# Designing a minibinder against a Sphingomonas DUF559 domain-containing protein

Target sequence: MLKGNGRSYRRAKRLRREMTLPEVLLWQAVRGRDGEKWRKQHPAGPYILDFYCDAVRLCVEIDGEMHAHGTAPAADARRDAWLAAEGVATLRIPAVEVLNNLDGLVMWIGEVVAERRRDIRGG

Starting binder: SEEEEDDEELKKIMKAMIKFMKFLMDNPIDPEDRKQIVRSLKKQIRKLEKRGKKRGFSDKLKKLLKEIKKLLKKLMKKFKEDDDDDDDDDD

Here is the predicted structure of the unmutated complex.
Amino acid sequence: MLKGNGRSYRRAKRLRREMTLPEVLLWQAVRGRDGEKWRKQHPAGPYILDFYCDAVRLCVEIDGEMHAHGTAPAADARRDAWLAAEGVATLRIPAVEVLNNLDGLVMWIGEVVAERRRDIRGG
Amino acid sequence: SEEEEDDEELKKIMKAMIKFMKFLMDNPIDPEDRKQIVRSLKKQIRKLEKRGKKRGFSDKLKKLLKEIKKLLKKLMKKFKEDDDDDDDDDD
Repeated sequence: MLKGNGRSYRRAKRLRREMTLPEVLLWQAVRGRDGEKWRKQHPAGPYILDFYCDAVRLCVEIDGEMHAHGTAPAADARRDAWLAAEGVATLRIPAVEVLNNLDGLVMWIGEVVAERRRDIRGG
Repeated sequence: SEEEEDDEELKKIMKAMIKFMKFLMDNPIDPEDRKQIVRSLKKQIRKLEKRGKKRGFSDKLKKLLKEIKKLLKKLMKKFKEDDDDDDDDDD
């Protein structure tokens, strides 16, 4: 199980209480799906993952409307590299897409889960 | 037009909310999530009302908002009943 630190654990607890509508929509749509356990606002090292499935080491992140700040791309790259070193793939999804195409997203996430499950268990 | 494009975007959001609330009505929902879901839905409804007050809504959007509010009331009733059942004092 991917683990956080004390700071990220405390922050994750607070964030779970303040989830946005796109976050609650996606959470309700993916939790329990495909028989896999999903975790919301999961602490991982110094980071907090929006949704994480440890069985297939898959992280799903909902991006807000704002990726315009210059520091966000570099911070995302460091986070993705840290996760990749732990064997964790990241899917980044715009918040508007969650609102506009939830069914398509859920099907796509399910396909990624199934593909990763095959790679881990069957191959 | 901008007004038609805005209406179409809002329509998609409202339809997504309706579909979501129908899913919530038809499925068991973890007690830990119920309050956050209601809070998030109420917040989004307030945002929609504020936008409609500033820009106006088409008849279609007004109808969708009414349905959303009706579904929220039904959902809150369901969650209250589910909370009571989880307490399991059913004598």

All structures and binding effects described here are predicted by computation; none is measured.

## Phe20 to Tyr, Leu24 to Ile, Asp33 to Gly, Leu41 to Ser

How does this mutant compare with the starting binder, our initial reference? Predicted affinity is far lower, and no reliable complex emerges. Glycine removes Asp33's links to target Trp27, Gln28, Arg31 and Lys40, while tyrosine brings a hydroxyl to a largely hydrophobic patch. Either could hurt, but no substitution is isolated.

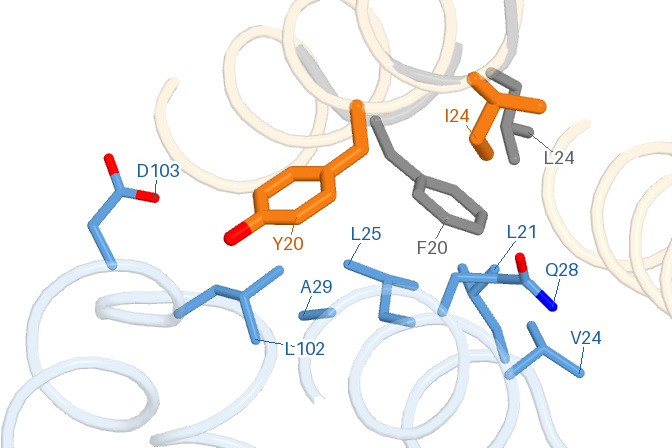
Phe20 to Tyr and Leu24 to Ile, overlaid on the reference pose near target Leu21, Leu25 and Gln28, with old side chains gray, new ones orange and target residues blue. Throughout, dashed lines are the polar contacts of just the one model drawn; the description keeps to bonds found in a majority of the models.

## Gln36 to Asp

What does an acid do here in the binder's second helix? The modelled interaction gets much stronger, and this mutant becomes the reference. Gln36 only grazes the target, whereas the shorter aspartate rests against target Met19. Binder Arg39 and Lys43 gain salt bridges to target Glu18, which may outweigh binder Ser40 losing its hydrogen bond to the target's Met19 backbone and its contact with Val24.

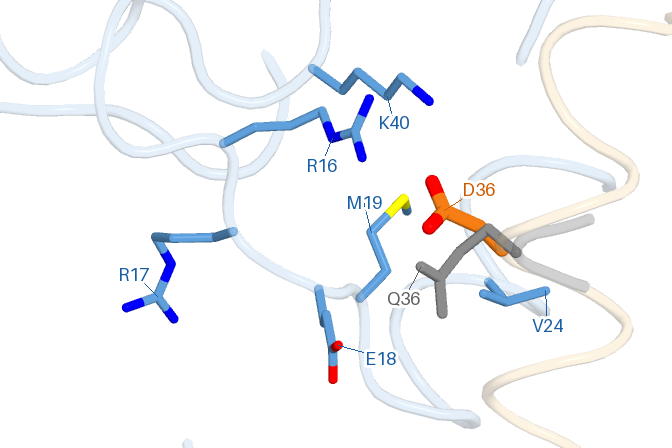
Gln36 to Asp beside target Glu18, Met19 and Lys40.

## Glu9 to Met, Ala16 to Ile, Phe20 to Tyr, Ile29 to Leu

What follows from altering the binder's first helix and the loop after it? The combination is predicted to be very damaging, leaving no dependable binding mode. Tyrosine may suit Phe20's hydrophobic surroundings poorly, or isoleucine may crowd target Leu99, but their effects cannot be separated.

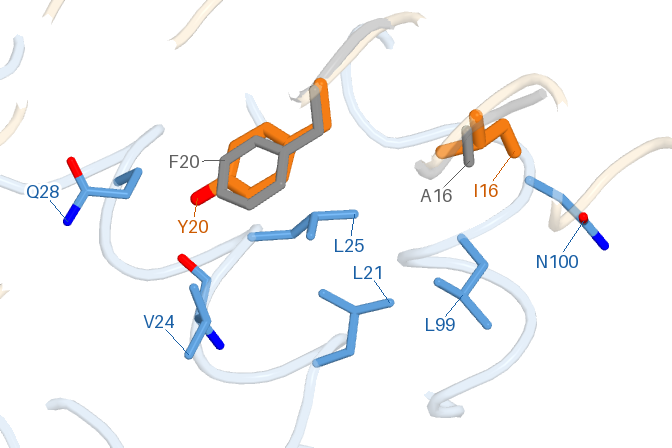
Phe20 to Tyr and Ala16 to Ile, overlaid on the reference pose near target Leu25 and Leu99.

## Lys19 to Arg, Phe20 to Leu, Arg39 to Lys, Gln44 to Thr

Can the binder exchange these residues for chemical relatives? Predicted affinity falls sharply, and the binder's placement becomes uncertain. In the reference, Lys19 and Arg39 pair with target Asp103 and Glu18, while Phe20 and Gln44 touch target Leu21. Preserving charge or polarity may not be enough when shape and reach change.

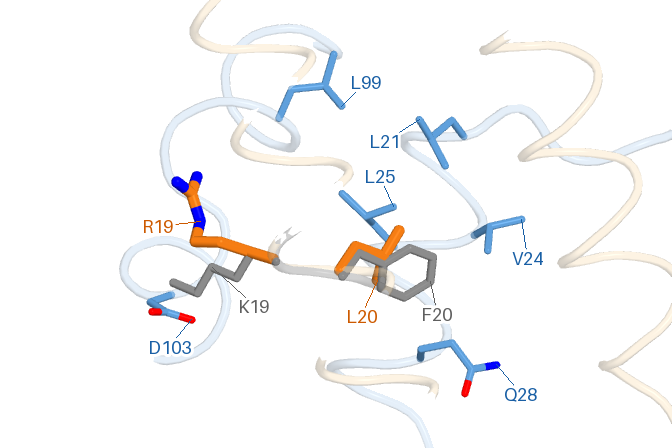
Phe20 to Leu and Lys19 to Arg, overlaid on the reference pose near target Leu25 and Asp103.

## Asp30 to Glu

Does lengthening this acid in the binder's loop matter? Here the modelled interaction gets much weaker. Glutamate still touches target Arg31 but loses aspartate's salt bridge, and binder Arg39 stops packing against target Glu18. Since binder Glu32 picks up a bridge to Arg31, the contacts do not readily explain so large a drop.

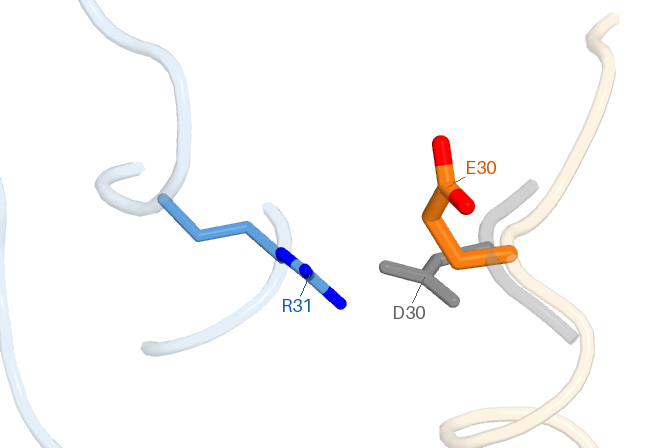
Asp30 to Glu beside target Arg31.

## Lys12 to Ile, Asp26 to Lys, Glu32 to Asp, Ser40 to Ala

How do these substitutions across the first two helices fare? Together they are predicted to be advantageous, and all enter the reference. Ile12 keeps lysine's contact with target Asn100 and adds Leu99, which binder Ala16 now also meets. Ala40 lies against target Val24, whereas serine touches Leu21. Binder positions 26 and 32 make no lasting contact before or after.

Better hydrophobic fit plausibly offsets the loosened contacts of binder Ile13 and Leu41 and the lost Lys43 salt bridge, though no single substitution can take the credit.

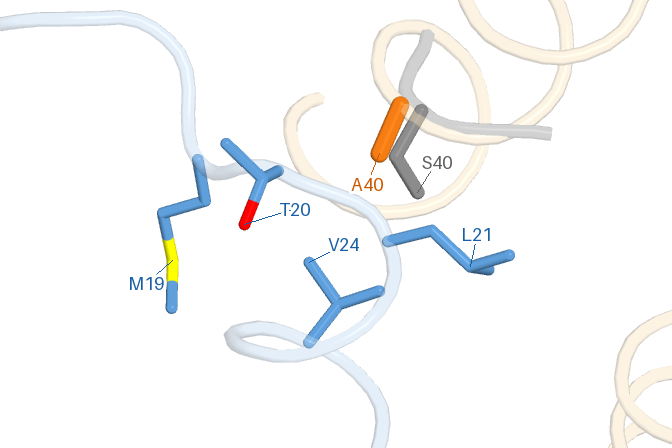
Ser40 to Ala beside target Leu21 and Val24.

## Asp33 to Asn

Can a similarly shaped amide replace this acid in the second helix? Predicted affinity is much lower. Asparagine hydrogen-bonds with target Gln28 and Arg31 but cannot form aspartate's salt bridges to Arg31 and Lys40, which suggests that the charge matters. The hydrogen bond to target Trp27 also disappears, as does binder Lys19's bridge to target Asp103.

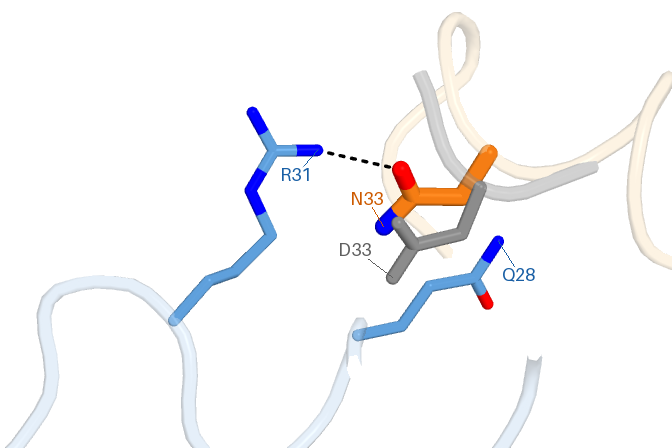
Asp33 to Asn near target Gln28 and Arg31, with the reference overlaid on the new pose.

## Asp30 to Glu in the updated reference

What does glutamate do in this background? This time it is predicted to be tolerated, with no clear gain, so the reference stands. Again it touches target Arg31 without the salt bridge. Losing that bridge therefore cannot alone explain the earlier drop; the surrounding sequence seems to matter.

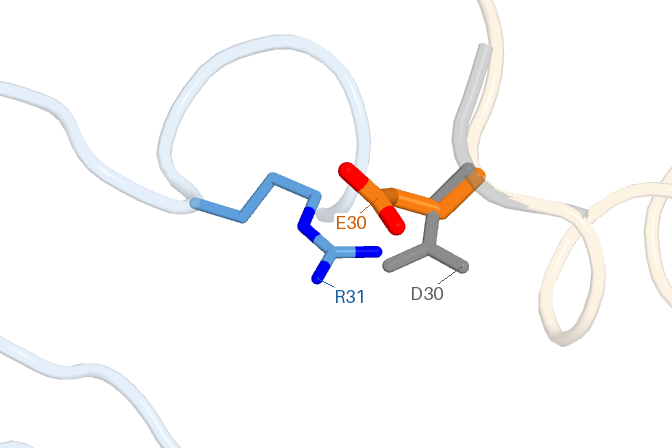
Asp30 to Glu next to target Arg31.

## Ile13 to Thr

What if this first-helix residue becomes smaller and more polar? Predicted affinity is about the same, and Ile13 stays. Both side chains merely brush target Leu21 and Leu99, so there is probably little packing to lose.

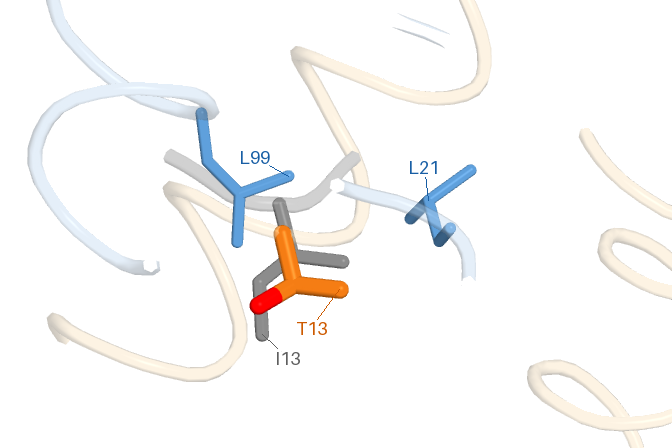
Ile13 to Thr near target Leu21 and Leu99.

## Phe20 to Leu

Can a smaller hydrophobic residue stand in for the ring? The modelled interaction gets weaker. Phenylalanine spans target Val24, Leu25 and Gln28, while leucine retains only Leu25, and binder Ala40 also loses target Val24. A new hydrogen bond from binder Arg39 to the target's Arg17 backbone apparently fails to compensate for the reduced coverage.

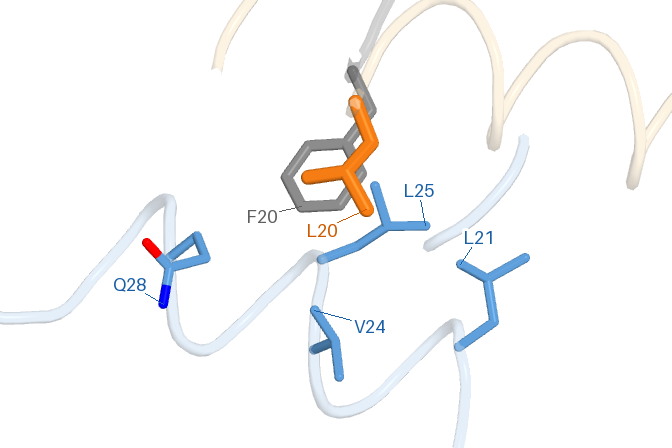
Phe20 to Leu beside target Val24, Leu25 and Gln28.

## Lys60 to Glu

Does reversing a charge in the binder's third helix have an effect? The modelled interaction is essentially unchanged, and the reference keeps lysine. Neither side chain consistently reaches the target, which likely explains the indifference.

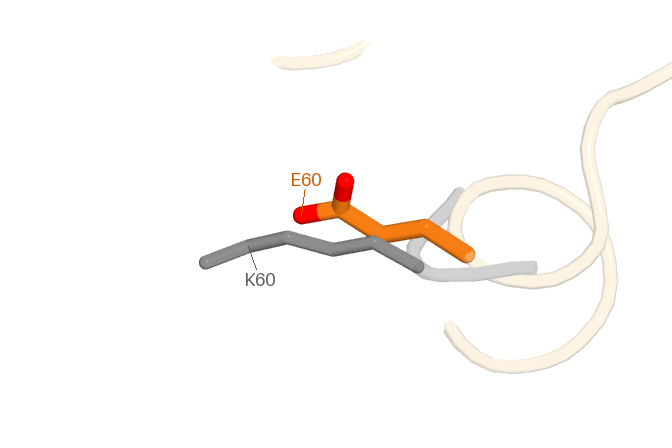
Lys60 to Glu, with no target residue near enough to draw.

## Ile13 to Glu, Phe20 to Trp, Asp30 to His, Arg39 to His

What happens when a larger ring accompanies several charge changes? This mutant is predicted to be severely damaging. The binder shifts, with Trp20 contacting target Leu25, Leu99 and Leu102 but leaving Val24 and Gln28. Binder Ile12 and Ala16 lose their contacts, His30 lacks the salt bridge to target Arg31, and His39 lets go of target Glu18. Tryptophan's bulk could drive the shift, but it is not tested alone.

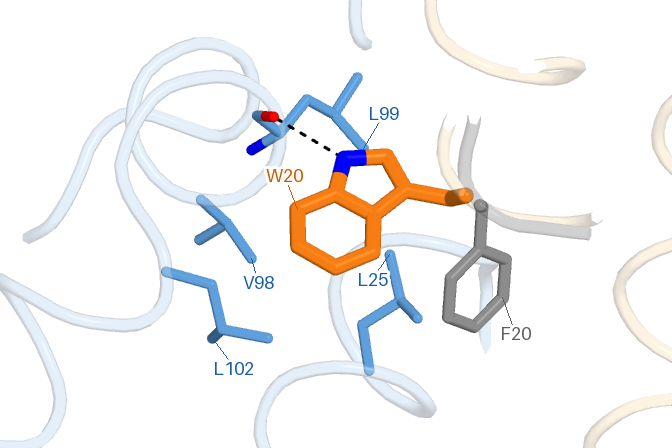
Phe20 to Trp near target Leu25, Leu99 and Leu102, with the reference overlaid on the new pose.

## Asp30 to Gln

Does this loop position need a charge? Neutral glutamine is predicted to be tolerated, though it is not carried forward. It stays against target Arg31 without a salt bridge, and binder Asp33 gains packing with target Gln28. In this background, the bridge again looks dispensable.

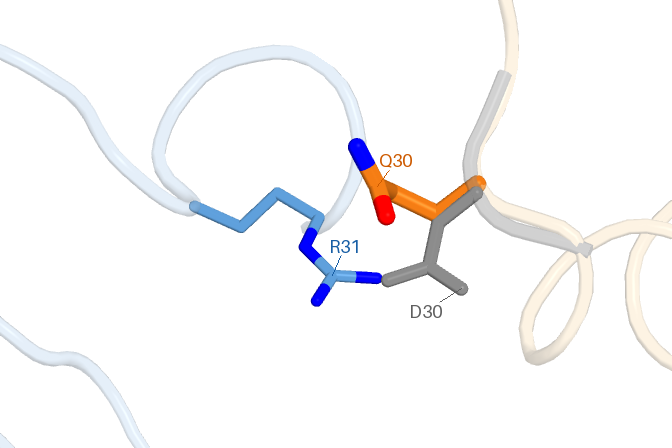
Asp30 to Gln beside target Arg31.

## Ile12 to Arg, Arg39 to Tyr, Ala40 to Pro, Leu41 to Phe

How does the binder respond to this set? Predicted affinity is far lower, with no convincing placement on the target. Arginine puts charge where Ile12 meets target Leu99, and proline may distort the binder helix where Ala40 meets target Val24. The new aromatic residues could also contribute.

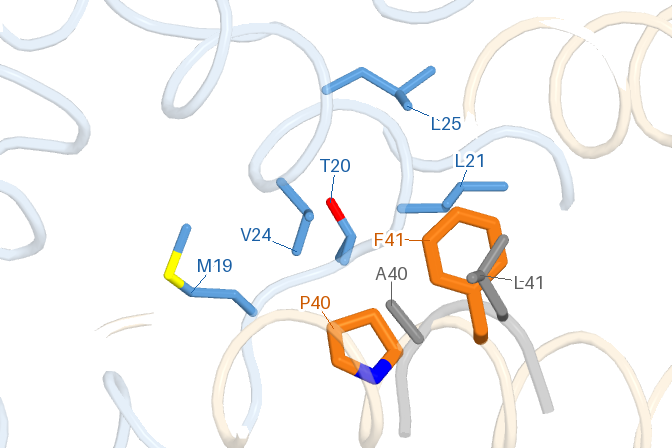
Ala40 to Pro and Leu41 to Phe near target Leu21 and Val24.

## Asp33 to Leu

Could hydrophobic packing replace this acid's polar contacts? The modelled interaction gets far weaker. Leucine lies against target Gln28 and Arg31 but makes none of aspartate's hydrogen bonds or salt bridges. The binder shifts, and its Ile12 and Lys19 lose their partners. Binder Asp32 bridges to target Arg31 instead, apparently an inadequate replacement.

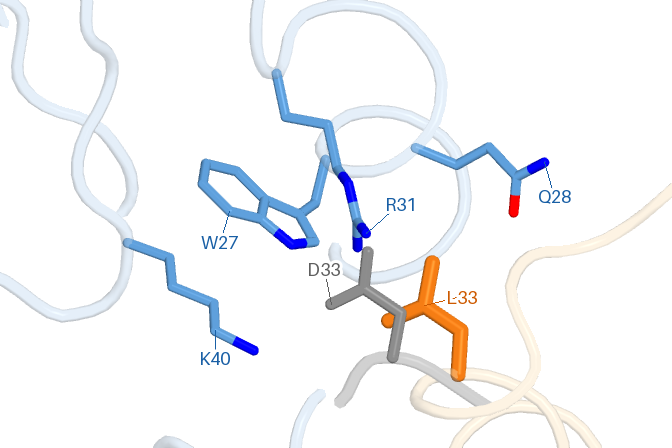
Asp33 to Leu among target Trp27, Gln28, Arg31 and Lys40.

## Lys43 to His

What does histidine do at this second-helix position? Predicted affinity hardly moves, and the reference is retained. Lysine only skims target Glu18 in this background, so histidine's lack of a lasting contact probably costs little.

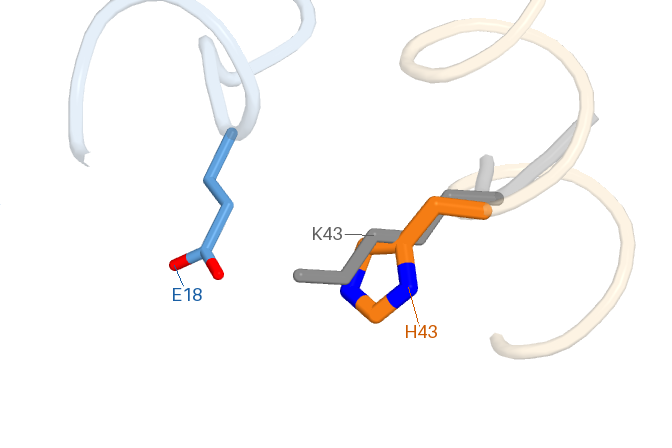
Lys43 to His near target Glu18.

## What this target wants from a binder

The best design carries Lys12 to Ile, Asp26 to Lys, Glu32 to Asp, Gln36 to Asp and Ser40 to Ala. Its interface is confidently modelled, and its predicted affinity is far higher than the starting binder's.

Final binder: SEEEEDDEELKIIMKAMIKFMKFLMKNPIDPDDRKDIVRALKKQIRKLEKRGKKRGFSDKLKKLLKEIKKLLKKLMKKFKEDDDDDDDDDD

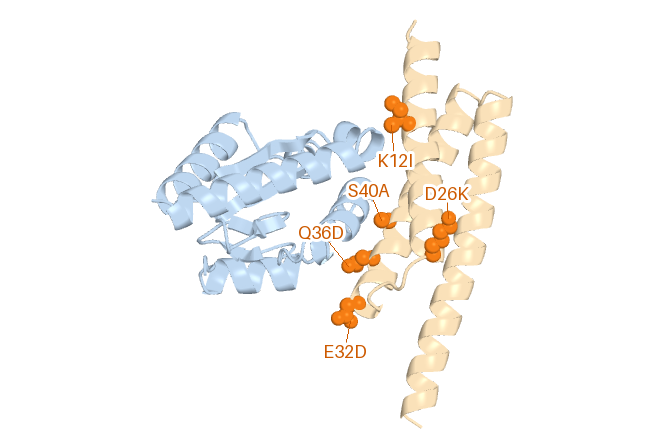
The final complex, with the target pale blue, the binder pale orange and side chains that differ from the start as orange spheres.

The predictions favor aspartate at binder positions 33 and 36. Asp33 hydrogen-bonds to target Trp27 and Gln28 and pairs with Arg31 and Lys40. Asp36 touches target Met19 and, in the final model, also pairs with Lys40.

They also favor phenylalanine at binder position 20, covering target Val24, Leu25 and Gln28. Hydrophobic Ile12 and small Ala16 meet target Leu99, and small Ala40 meets target Val24, although support for these choices comes only from combined substitutions. Binder Met17 and Gln44 against target Leu21, Ile37 against target Gln28, and the basic Lys19 and Arg39 beside target Asp103 and Glu18 extend the interface.

The predictions argue against making Asp33 neutral or shrinking Phe20 to leucine. Larger rings at position 20 and proline at 40 appear only in poorly faring combinations, so they warrant caution. Binder positions 13, 43 and 60 accept the substitutions tried. Position 30, beside target Arg31, accepts glutamate or glutamine in the final background, but glutamate's earlier predicted damage shows that such tolerance needs rechecking whenever the rest of the binder changes.